# Reading a binder for a DUF4123 domain, one mutation at a time

The target is a DUF4123 domain-containing protein from Stenotrophomonas.

Target sequence: MEYAIVDAAASPQIANVLGGYATSGIAWPLFEHQPEASSADVGPWLIQLNGDGWVRRWLLNLEARPGRVCWVTSDEPVGAVIEHLQARLEVRLSDGGLALFRFWDGRALYRVWTVMTREQKRAFMAPFLRWSVWLQGQQWQLDRDVVEKS

Starting binder sequence: SKAEKLRKLLREAAASDDDDGDGKVAVYIDRSDPNRDYRGALRIVVNNDDDLARLLRLLESFEYVR

Modelled complex:
Amino acid sequence: MEYAIVDAAASPQIANVLGGYATSGIAWPLFEHQPEASSADVGPWLIQLNGDGWVRRWLLNLEARPGRVCWVTSDEPVGAVIEHLQARLEVRLSDGGLALFRFWDGRALYRVWTVMTREQKRAFMAPFLRWSVWLQGQQWQLDRDVVEKS
Amino acid sequence: SKAEKLRKLLREAAASDDDDGDGKVAVYIDRSDPNRDYRGALRIVVNNDDDLARLLRLLESFEYVR
């Protein structure tokens, strides 16, 4: 199944559209049931792509600015995808401090990916076949099979 | 409030048009002491090899806590 992860903080219009897709049962706020739940309108959302292309065209327009859209594919049930992502929202850093891991911003994911161990990369990618981001004028792509062979 | 500070940081991070990946690794929230003020976003500007080394050490052994 193909999904995207969208940053609702990018504009109120984006948050409103995602709310409409949630009513249609194809979008989910990742801050739901998390300490950040009251801020879901400025947080990450998972949205399911469909075959008629309306969601995809909307997301391609958003992707004109960096950090707004990630494209992911998974064979797992959507509930398992959501739980996996929610479990990875918060990290303890090497100095003991806590941080929100903004994996939904490809600029942040790129930097963290470069310092992840093989085991951390495998754990992150476990439910995903592919994670794709438009970054610096080109597509940056993570493949689970490549991570497992490395 | 802590929630208002978080919302501001999330909006600021999303509003940035930087496409080079510089300085926007994570939003840093100190949750180890709920009575402390919010530390703000982790924004690290890498100008040299020492800044890069500091960033790598900060991230080298991170753990998921949810």

Every structure and every change in binding described here was computed, not measured, so whether any of these designs really binds is unknown.

## Glycine in place of Ala14

Does glycine in place of Ala14 reduce the binder's affinity for the target?

Yes, predicted affinity seems to drop sharply, so the starting design remains the incumbent, the best so far. Ala14 sits in the binder's first helix, against the target's Ala9. The candidate's modelled pose is too uncertain to read new contacts from. Glycine has no side chain and tends to loosen helices, which may be the cause.

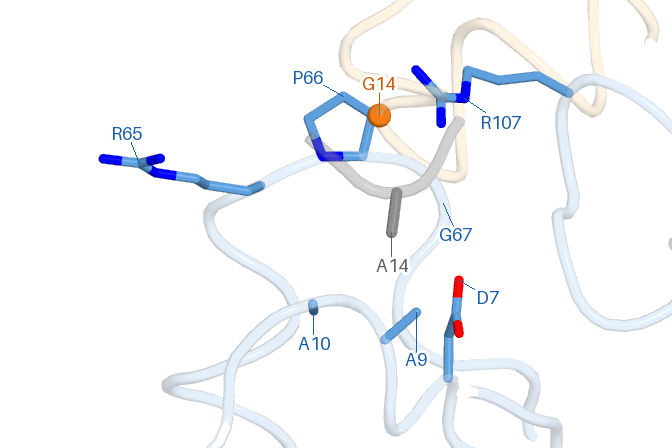
Glycine in place of Ala14, laid onto the earlier pose, with the old side chain gray, the new one orange and target residues including Ala9, Ala10 and Arg107 blue. These views use one predicted model apiece and draw its polar contacts as dashes; the discussion ignores those that don't recur across predictions.

## Glutamate in place of Val46

What is glutamate in place of Val46 likely to do to binding?

Likely enhance it, and by a wide margin in the predictions; this candidate becomes the incumbent. Val46, in a binder loop, has no steady contact with the target. Glu46 comes only marginally close to the target's Arg111, but their opposite charges may attract even without firm contact. Elsewhere the binder's Asp17 loses its salt bridge with the target's Arg65, so the gain doesn't come from simply adding contacts.

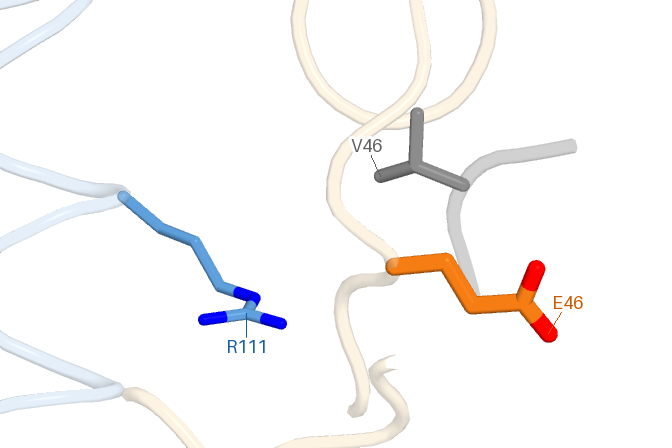
Glutamate in place of Val46, with the old binder laid onto the new pose and the target's Arg111 drawn.

## Histidine in place of Tyr64

Is the variant with histidine in place of Tyr64 an improvement over the incumbent for binding the target?

No, it's a predicted step backward, and Tyr64 stays. This residue lies in the loop near the binder's end, where its ring packs against the target's Arg88 and Val91. His64 rests on the target's Ala87 instead. Its smaller, more polar ring is probably a poorer match for this patch.

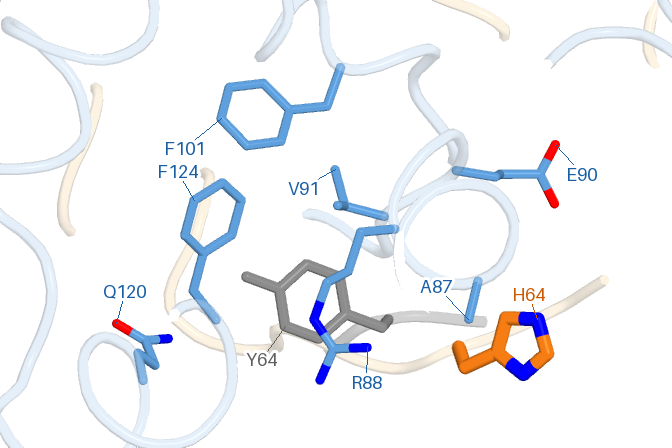
Histidine in place of Tyr64, with target residues including Ala87, Arg88, Val91 and Phe101.

## Serine in place of Ala14 with tryptophan in place of Tyr64

Following serine in place of Ala14 and tryptophan in place of Tyr64, how does the binder compare with the incumbent?

It is predicted to bind worse, and neither mutation is kept. On paper both add contacts: Ser14 still touches the target's Ala9 and hydrogen-bonds to Asp7 and to the backbone of Ala10, while Trp64 keeps Arg88 and Val91 and adds Phe124. The contacts don't explain the loss, and the pair can't be separated.

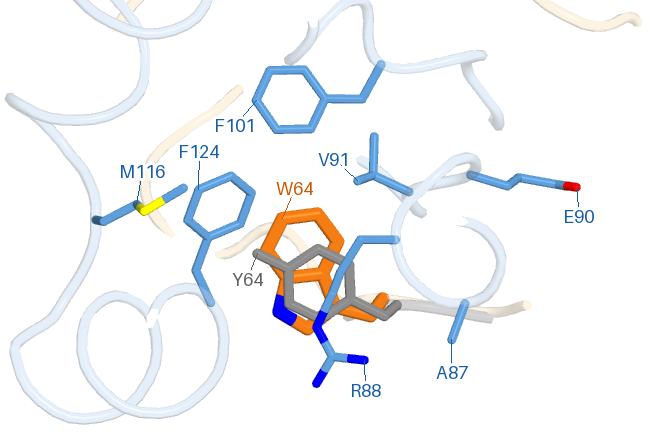
Tryptophan in place of Tyr64, with target residues including Arg88, Val91 and Phe124.

## Phenylalanine in place of Val25 with lysine in place of Glu60

Do phenylalanine in place of Val25 and lysine in place of Glu60 reduce the binder's affinity for the target?

Yes, predicted affinity seems to decrease, and the incumbent stands. Val25, on the first strand, packs on the target's Arg107, Ala108 and Arg111; Phe25 keeps only Ala108, perhaps because the ring is too bulky for the site. Glu60, in the second helix, has a backbone hydrogen bond to the target's Ser94 that Lys60 loses. Either change could be responsible.

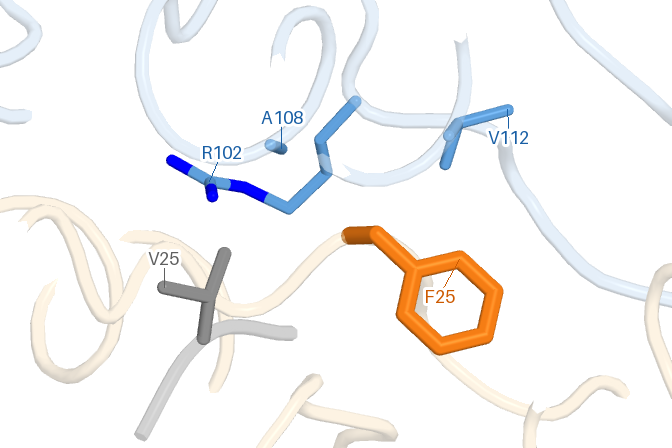
Phenylalanine in place of Val25, with the old binder laid onto the new pose and the target's Arg102, Ala108 and Val112.

## Arginine in place of Leu59 with tryptophan in place of Phe62

What are arginine in place of Leu59 and tryptophan in place of Phe62 likely to do to binding?

Likely diminish it, the predictions say, so both are dropped. Arg59, in the second helix, still packs on the target's Val115 and adds a hydrogen bond to that residue's backbone. Trp62 stays on Val91 and gains Phe101 but leaves Gln120. Next door, the binder's Leu58 loses its backbone hydrogen bonds with the target's Ser94, a possible sign that the helix end is disturbed.

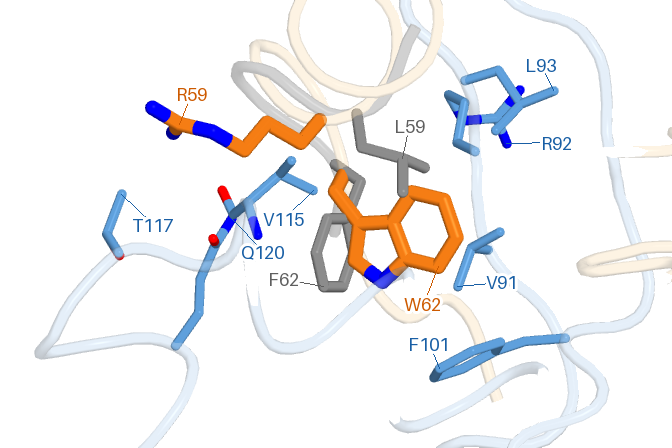
Arginine in place of Leu59 and tryptophan in place of Phe62, with target residues including Val91, Phe101, Val115 and Gln120.

## Arginine in place of Leu59

Is the variant with arginine in place of Leu59, this time alone, an improvement over the incumbent for binding the target?

No, it's again a predicted step backward. Arg59 still packs on the target's Val115, and Leu58 again loses its hydrogen bonds with Ser94. So this mutation is enough by itself to weaken modelled binding, while the effect of Trp62 stays unknown. A charged side chain is probably a poor substitute for a greasy one against valine.

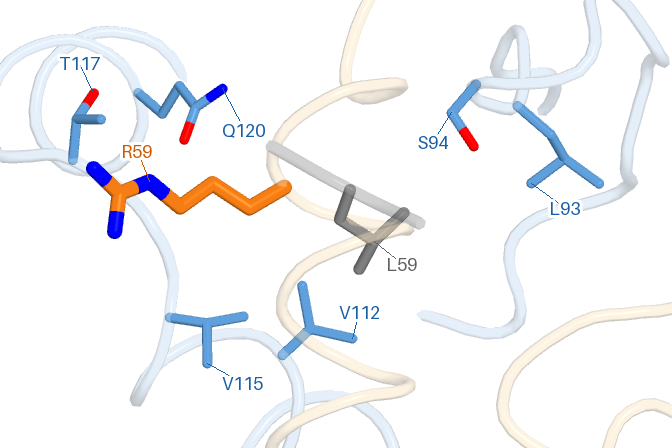
Arginine in place of Leu59, with target residues including Ser94, Val112 and Val115.

## Phenylalanine in place of Tyr64

Following phenylalanine in place of Tyr64, how does the binder compare with the incumbent?

It is predicted to bind worse, and Tyr64 stays. Phe64 keeps the packing on the target's Arg88 and Val91 and even adds Phe101. The mutation removes only a hydroxyl, so that polar group may matter, although no hydrogen bond from it appears among the contacts.

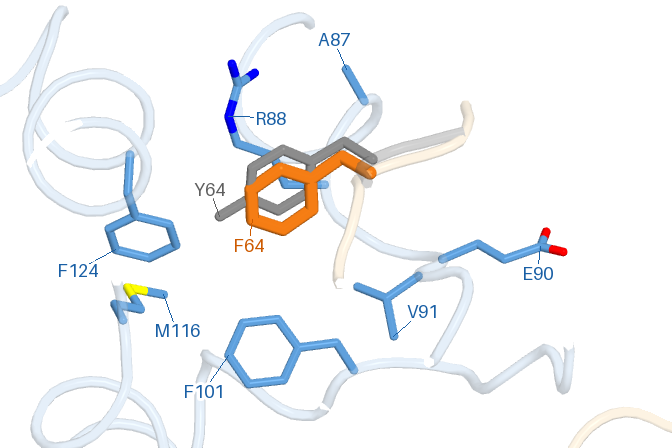
Phenylalanine in place of Tyr64, with target residues including Arg88, Val91 and Phe101.

## Arginine in place of Ala26 with methionine in place of Tyr64

Do arginine in place of Ala26 and methionine in place of Tyr64 reduce the binder's affinity for the target?

Yes, predicted affinity seems to fall a long way, and the incumbent is unchanged. Arg26, on the first strand, keeps the backbone hydrogen bond to the target's Arg102 that Ala26 makes. Met64 holds no steady contact at all, plausibly because it has no aromatic ring to lay on this patch. Still, the two arrive together, so the blame can't be assigned.

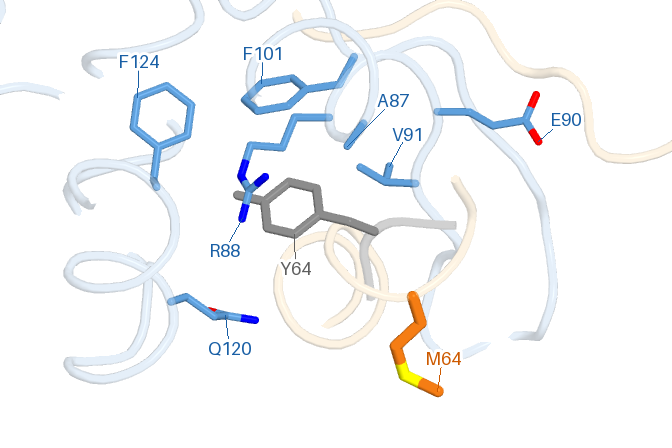
Methionine in place of Tyr64, with target residues including Arg88, Val91, Phe101 and Phe124.

## Histidine in place of Tyr28 with aspartate in place of Glu63

What are histidine in place of Tyr28 and aspartate in place of Glu63 likely to do to binding?

Likely diminish it, and severely by prediction; neither is kept. Tyr28, on the first strand, packs on the target's Leu93, Ala99 and Phe101, while His28 makes only faint contact nearby. Asp63 loses the backbone pairing with the target's Arg92, and the whole pose shifts. A more polar ring probably suits this greasy site poorly, but the share of each mutation is unknown.

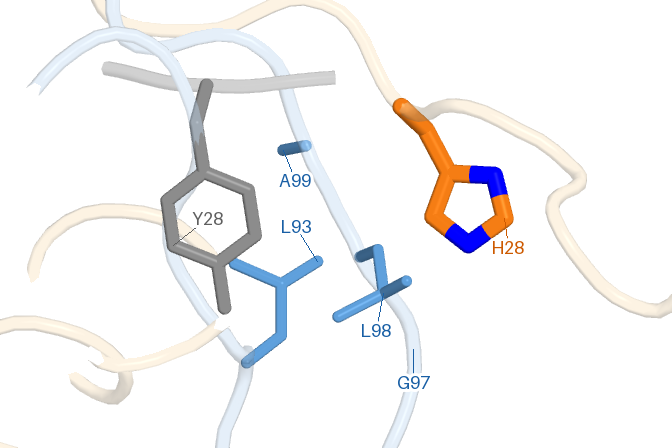
Histidine in place of Tyr28, with the old binder laid onto the new pose and the target's Leu93, Gly97, Leu98 and Ala99.

## Valine in place of Arg7 with leucine in place of Ala13

Is the variant with valine in place of Arg7 and leucine in place of Ala13 an improvement over the incumbent for binding the target?

No, it's a step backward in the predictions, and both first-helix residues revert. Arg7 forms a salt bridge with the target's Asp41 and packs on Val42; uncharged Val7 keeps only the packing. Leu13 touches the target's Arg102, just as Ala13 does. The lost charge pair is a likely contributor, though not an isolated one.

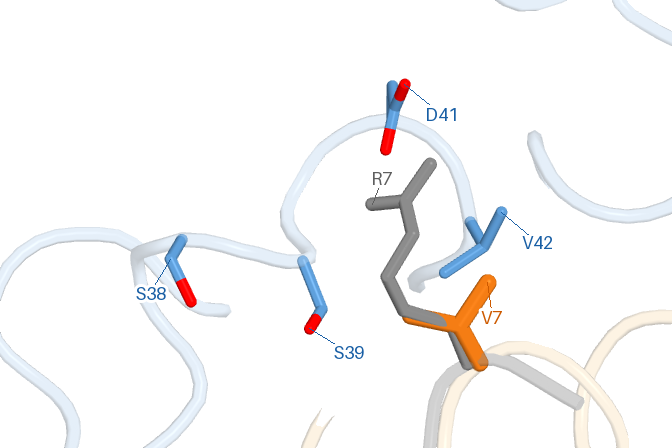
Valine in place of Arg7, with the target's Ser38, Ser39, Asp41 and Val42.

## Leucine in place of Val45

Following leucine in place of Val45, how does the binder compare with the incumbent?

It is predicted to bind worse, so Val45 stays. This second-strand residue makes a backbone hydrogen bond to the target's Arg111 and packs on it. Leu45 keeps the bond but loses the packing. The extra length may fit less well, though so small a change leaves the result only partly explained.

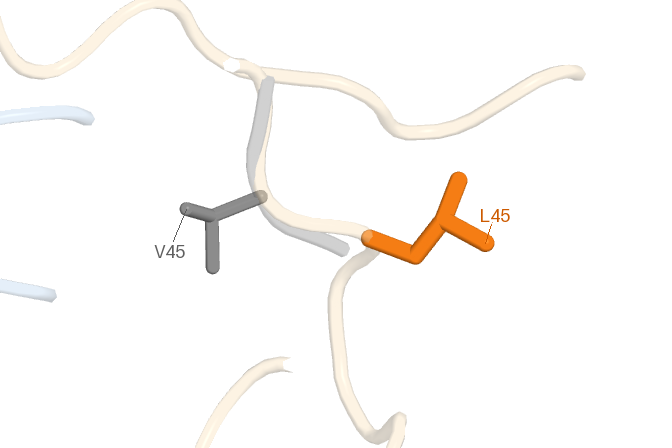
Leucine in place of Val45, with the old binder laid onto the new pose and no target residue close enough to be drawn.

## Tyrosine in place of Ile29

Does tyrosine in place of Ile29 reduce the binder's affinity for the target?

Yes, predicted affinity seems to plunge, and the incumbent holds. Ile29, on the first strand, pairs backbone to backbone with the target's Leu100 and packs on Leu100 and Arg102. Tyr29 loses all of this and only grazes Leu98. The larger side chain probably can't be accommodated without disturbing the strand pairing.

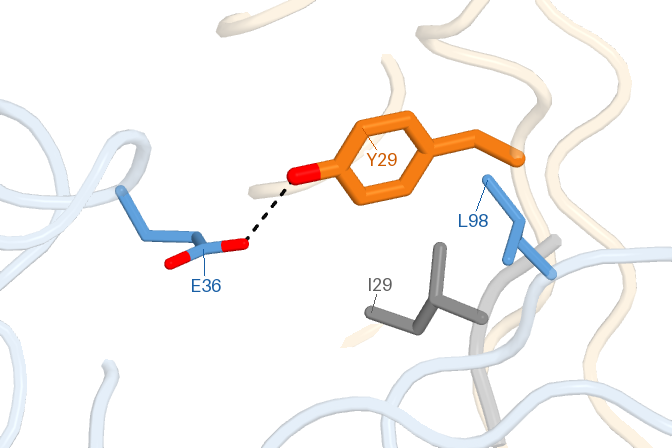
Tyrosine in place of Ile29, with the old binder laid onto the new pose and the target's Glu36 and Leu98.

## Threonine in place of Leu10 with methionine in place of Glu46

What are threonine in place of Leu10 and methionine in place of Glu46 likely to do to binding?

Likely diminish it, with a large predicted loss; Leu10 and Glu46 stay. In the first helix, Leu10 packs on the target's Phe31 and Val42. Thr10 loses Phe31, though it touches Ala9 and hydrogen-bonds to the backbone of Val42. Met46 packs on the target's Arg111 more firmly than Glu46 does, but without a charge. Losing greasy surface and losing charge may both count.

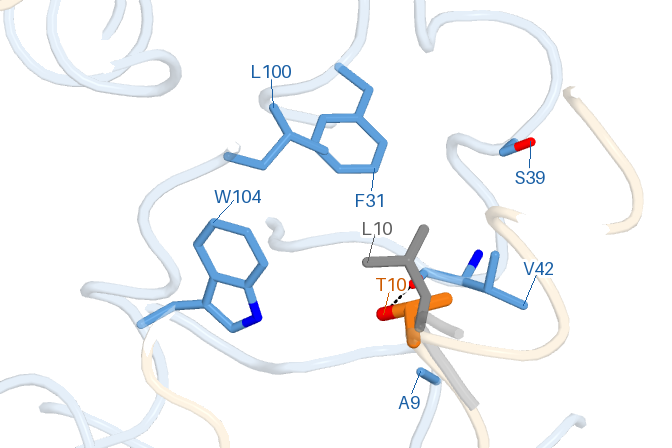
Threonine in place of Leu10, with target residues including Ala9, Phe31 and Val42.

## Leucine in place of Ala13 with glycine in place of Ser32

Is the variant with leucine in place of Ala13 and glycine in place of Ser32 an improvement over the incumbent for binding the target?

No, it's a predicted step backward, and neither is adopted. Leu13 again packs on the target's Arg102 as Ala13 does. Ser32, in the loop after the first strand, hydrogen-bonds to the target's Leu98 through both backbone and side chain. Gly32 has no side chain to do so, and the backbone pairing goes too. That is the more visible loss, but not proof of cause.

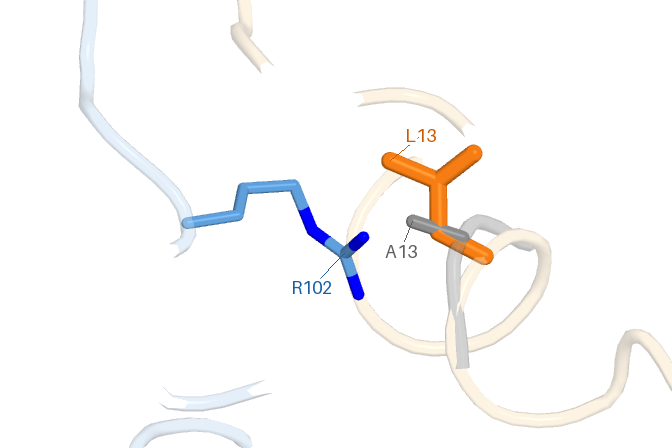
Leucine in place of Ala13, with the target's Arg102.

## Histidine in place of Tyr28 with phenylalanine in place of Tyr64

Following histidine in place of Tyr28 and phenylalanine in place of Tyr64, how does the binder compare with the incumbent?

It is predicted to bind worse, and both tyrosines remain. His28 again has only weak contact, near the target's Gly97, Leu98 and Ala99, and gives up the packing on Leu93 and Phe101. Phe64 packs on Arg88, Val91 and Phe101, as it did alone, when modelled binding also weakened. The added cost of His28 can't be sized.

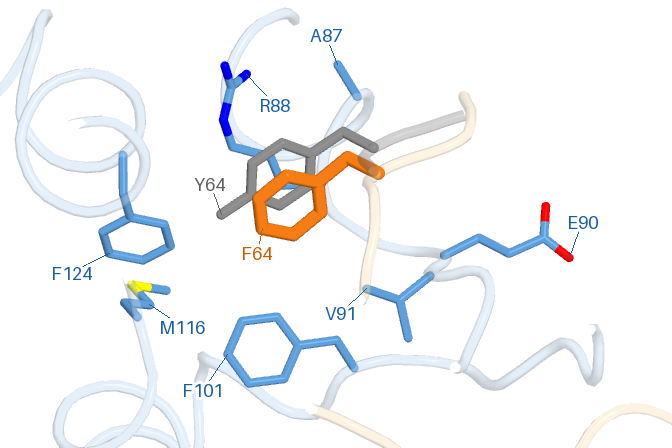
Phenylalanine in place of Tyr64, with target residues including Arg88, Val91 and Phe101.

## Tyrosine in place of Ala14 with leucine in place of Tyr28

Do tyrosine in place of Ala14 and leucine in place of Tyr28 reduce the binder's affinity for the target?

No, predicted affinity seems to increase, and this candidate, which also carries Glu46, becomes the incumbent. Tyr14 packs on the target's Ala9, Ala10, Gly67 and Arg68, with hydrogen bonds to Arg68 and, from its backbone, to Arg107. Leu28 keeps Tyr28's packing on Leu93, Ala99 and Phe101. The larger side chain at position 14 probably helps by covering more surface, but the two mutations are never tested apart.

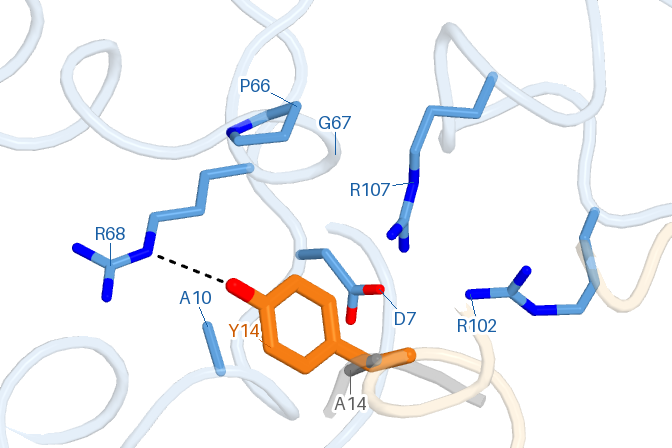
Tyrosine in place of Ala14, with target residues including Ala10, Gly67, Arg68 and Arg107.

## Alanine in place of Arg31 with tryptophan in place of Tyr64

What are alanine in place of Arg31 and tryptophan in place of Tyr64 likely to do to binding?

Likely diminish it, by prediction, so the incumbent keeps both residues. Arg31, in the loop after the first strand, forms salt bridges with the target's Glu36 and Glu90. Ala31 can't, though it keeps the backbone pairing with Leu98, and the binder's Arg36 takes up Glu90 instead. Trp64 retains Tyr64's contacts and adds Phe124. The missing charge is a plausible reason, but the pair is not separated.

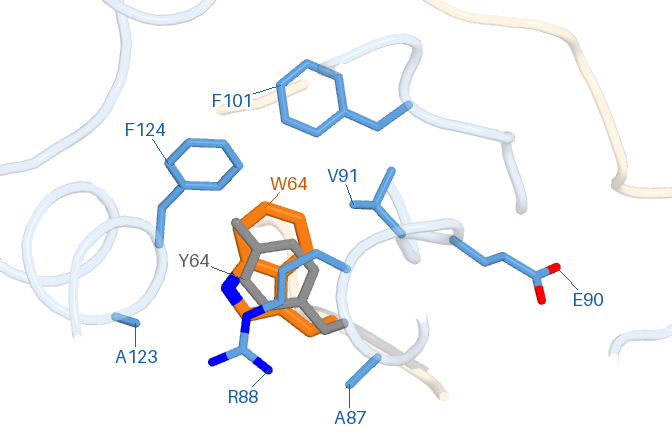
Tryptophan in place of Tyr64, with target residues including Arg88, Val91, Phe101 and Phe124.

## The best design

The overall best carries Tyr14, Leu28 and Glu46, and is predicted to bind far better than the starting design.

Final binder sequence: SKAEKLRKLLREAYASDDDDGDGKVAVLIDRSDPNRDYRGALRIVENNDDDLARLLRLLESFEYVR

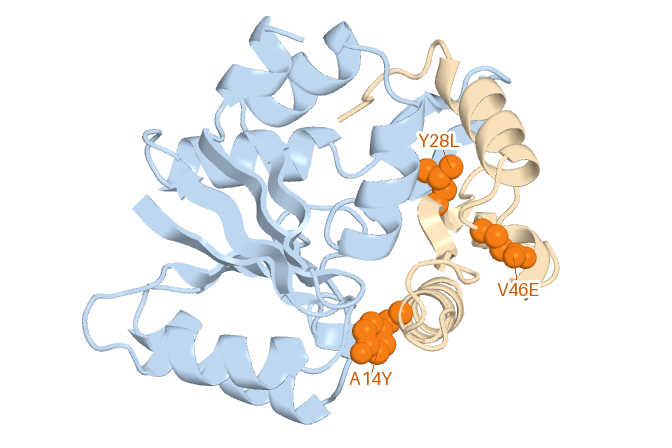
The whole final complex, with the target pale blue, the binder pale orange and the side chains that differ from the start as orange spheres.

## What this target wants from a binder

The predictions favor a first helix that is greasy at position 10, facing the target's Phe31 and Val42, and positive at position 7, facing Asp41. At position 14 they favor a large side chain that can also hydrogen-bond, such as tyrosine, and disfavor glycine. Tyr14's benefit is shared with Leu28, and the evidence at 7 and 10 comes from paired mutations.

The first strand should keep its backbone pairing with the target. Ile29 suits it and tyrosine there does not. Position 28 appears to want a greasy contact, from tyrosine or leucine; histidine appears only in losing pairs. Just beyond, Ser32 and Arg31 look worth keeping, the latter for Glu36 and Glu90, though neither was tested alone.

Near the target's Arg111, a negative charge at position 46 is the clearest single gain, and valine is preferred to leucine at 45. In the second helix, position 59 should stay greasy, not charged. At position 64 tyrosine is favored: histidine and phenylalanine each weaken predicted binding alone, and tryptophan and methionine do so in pairs.

Above all, avoid judging by contacts alone, since several candidates gained some and were still predicted to bind worse.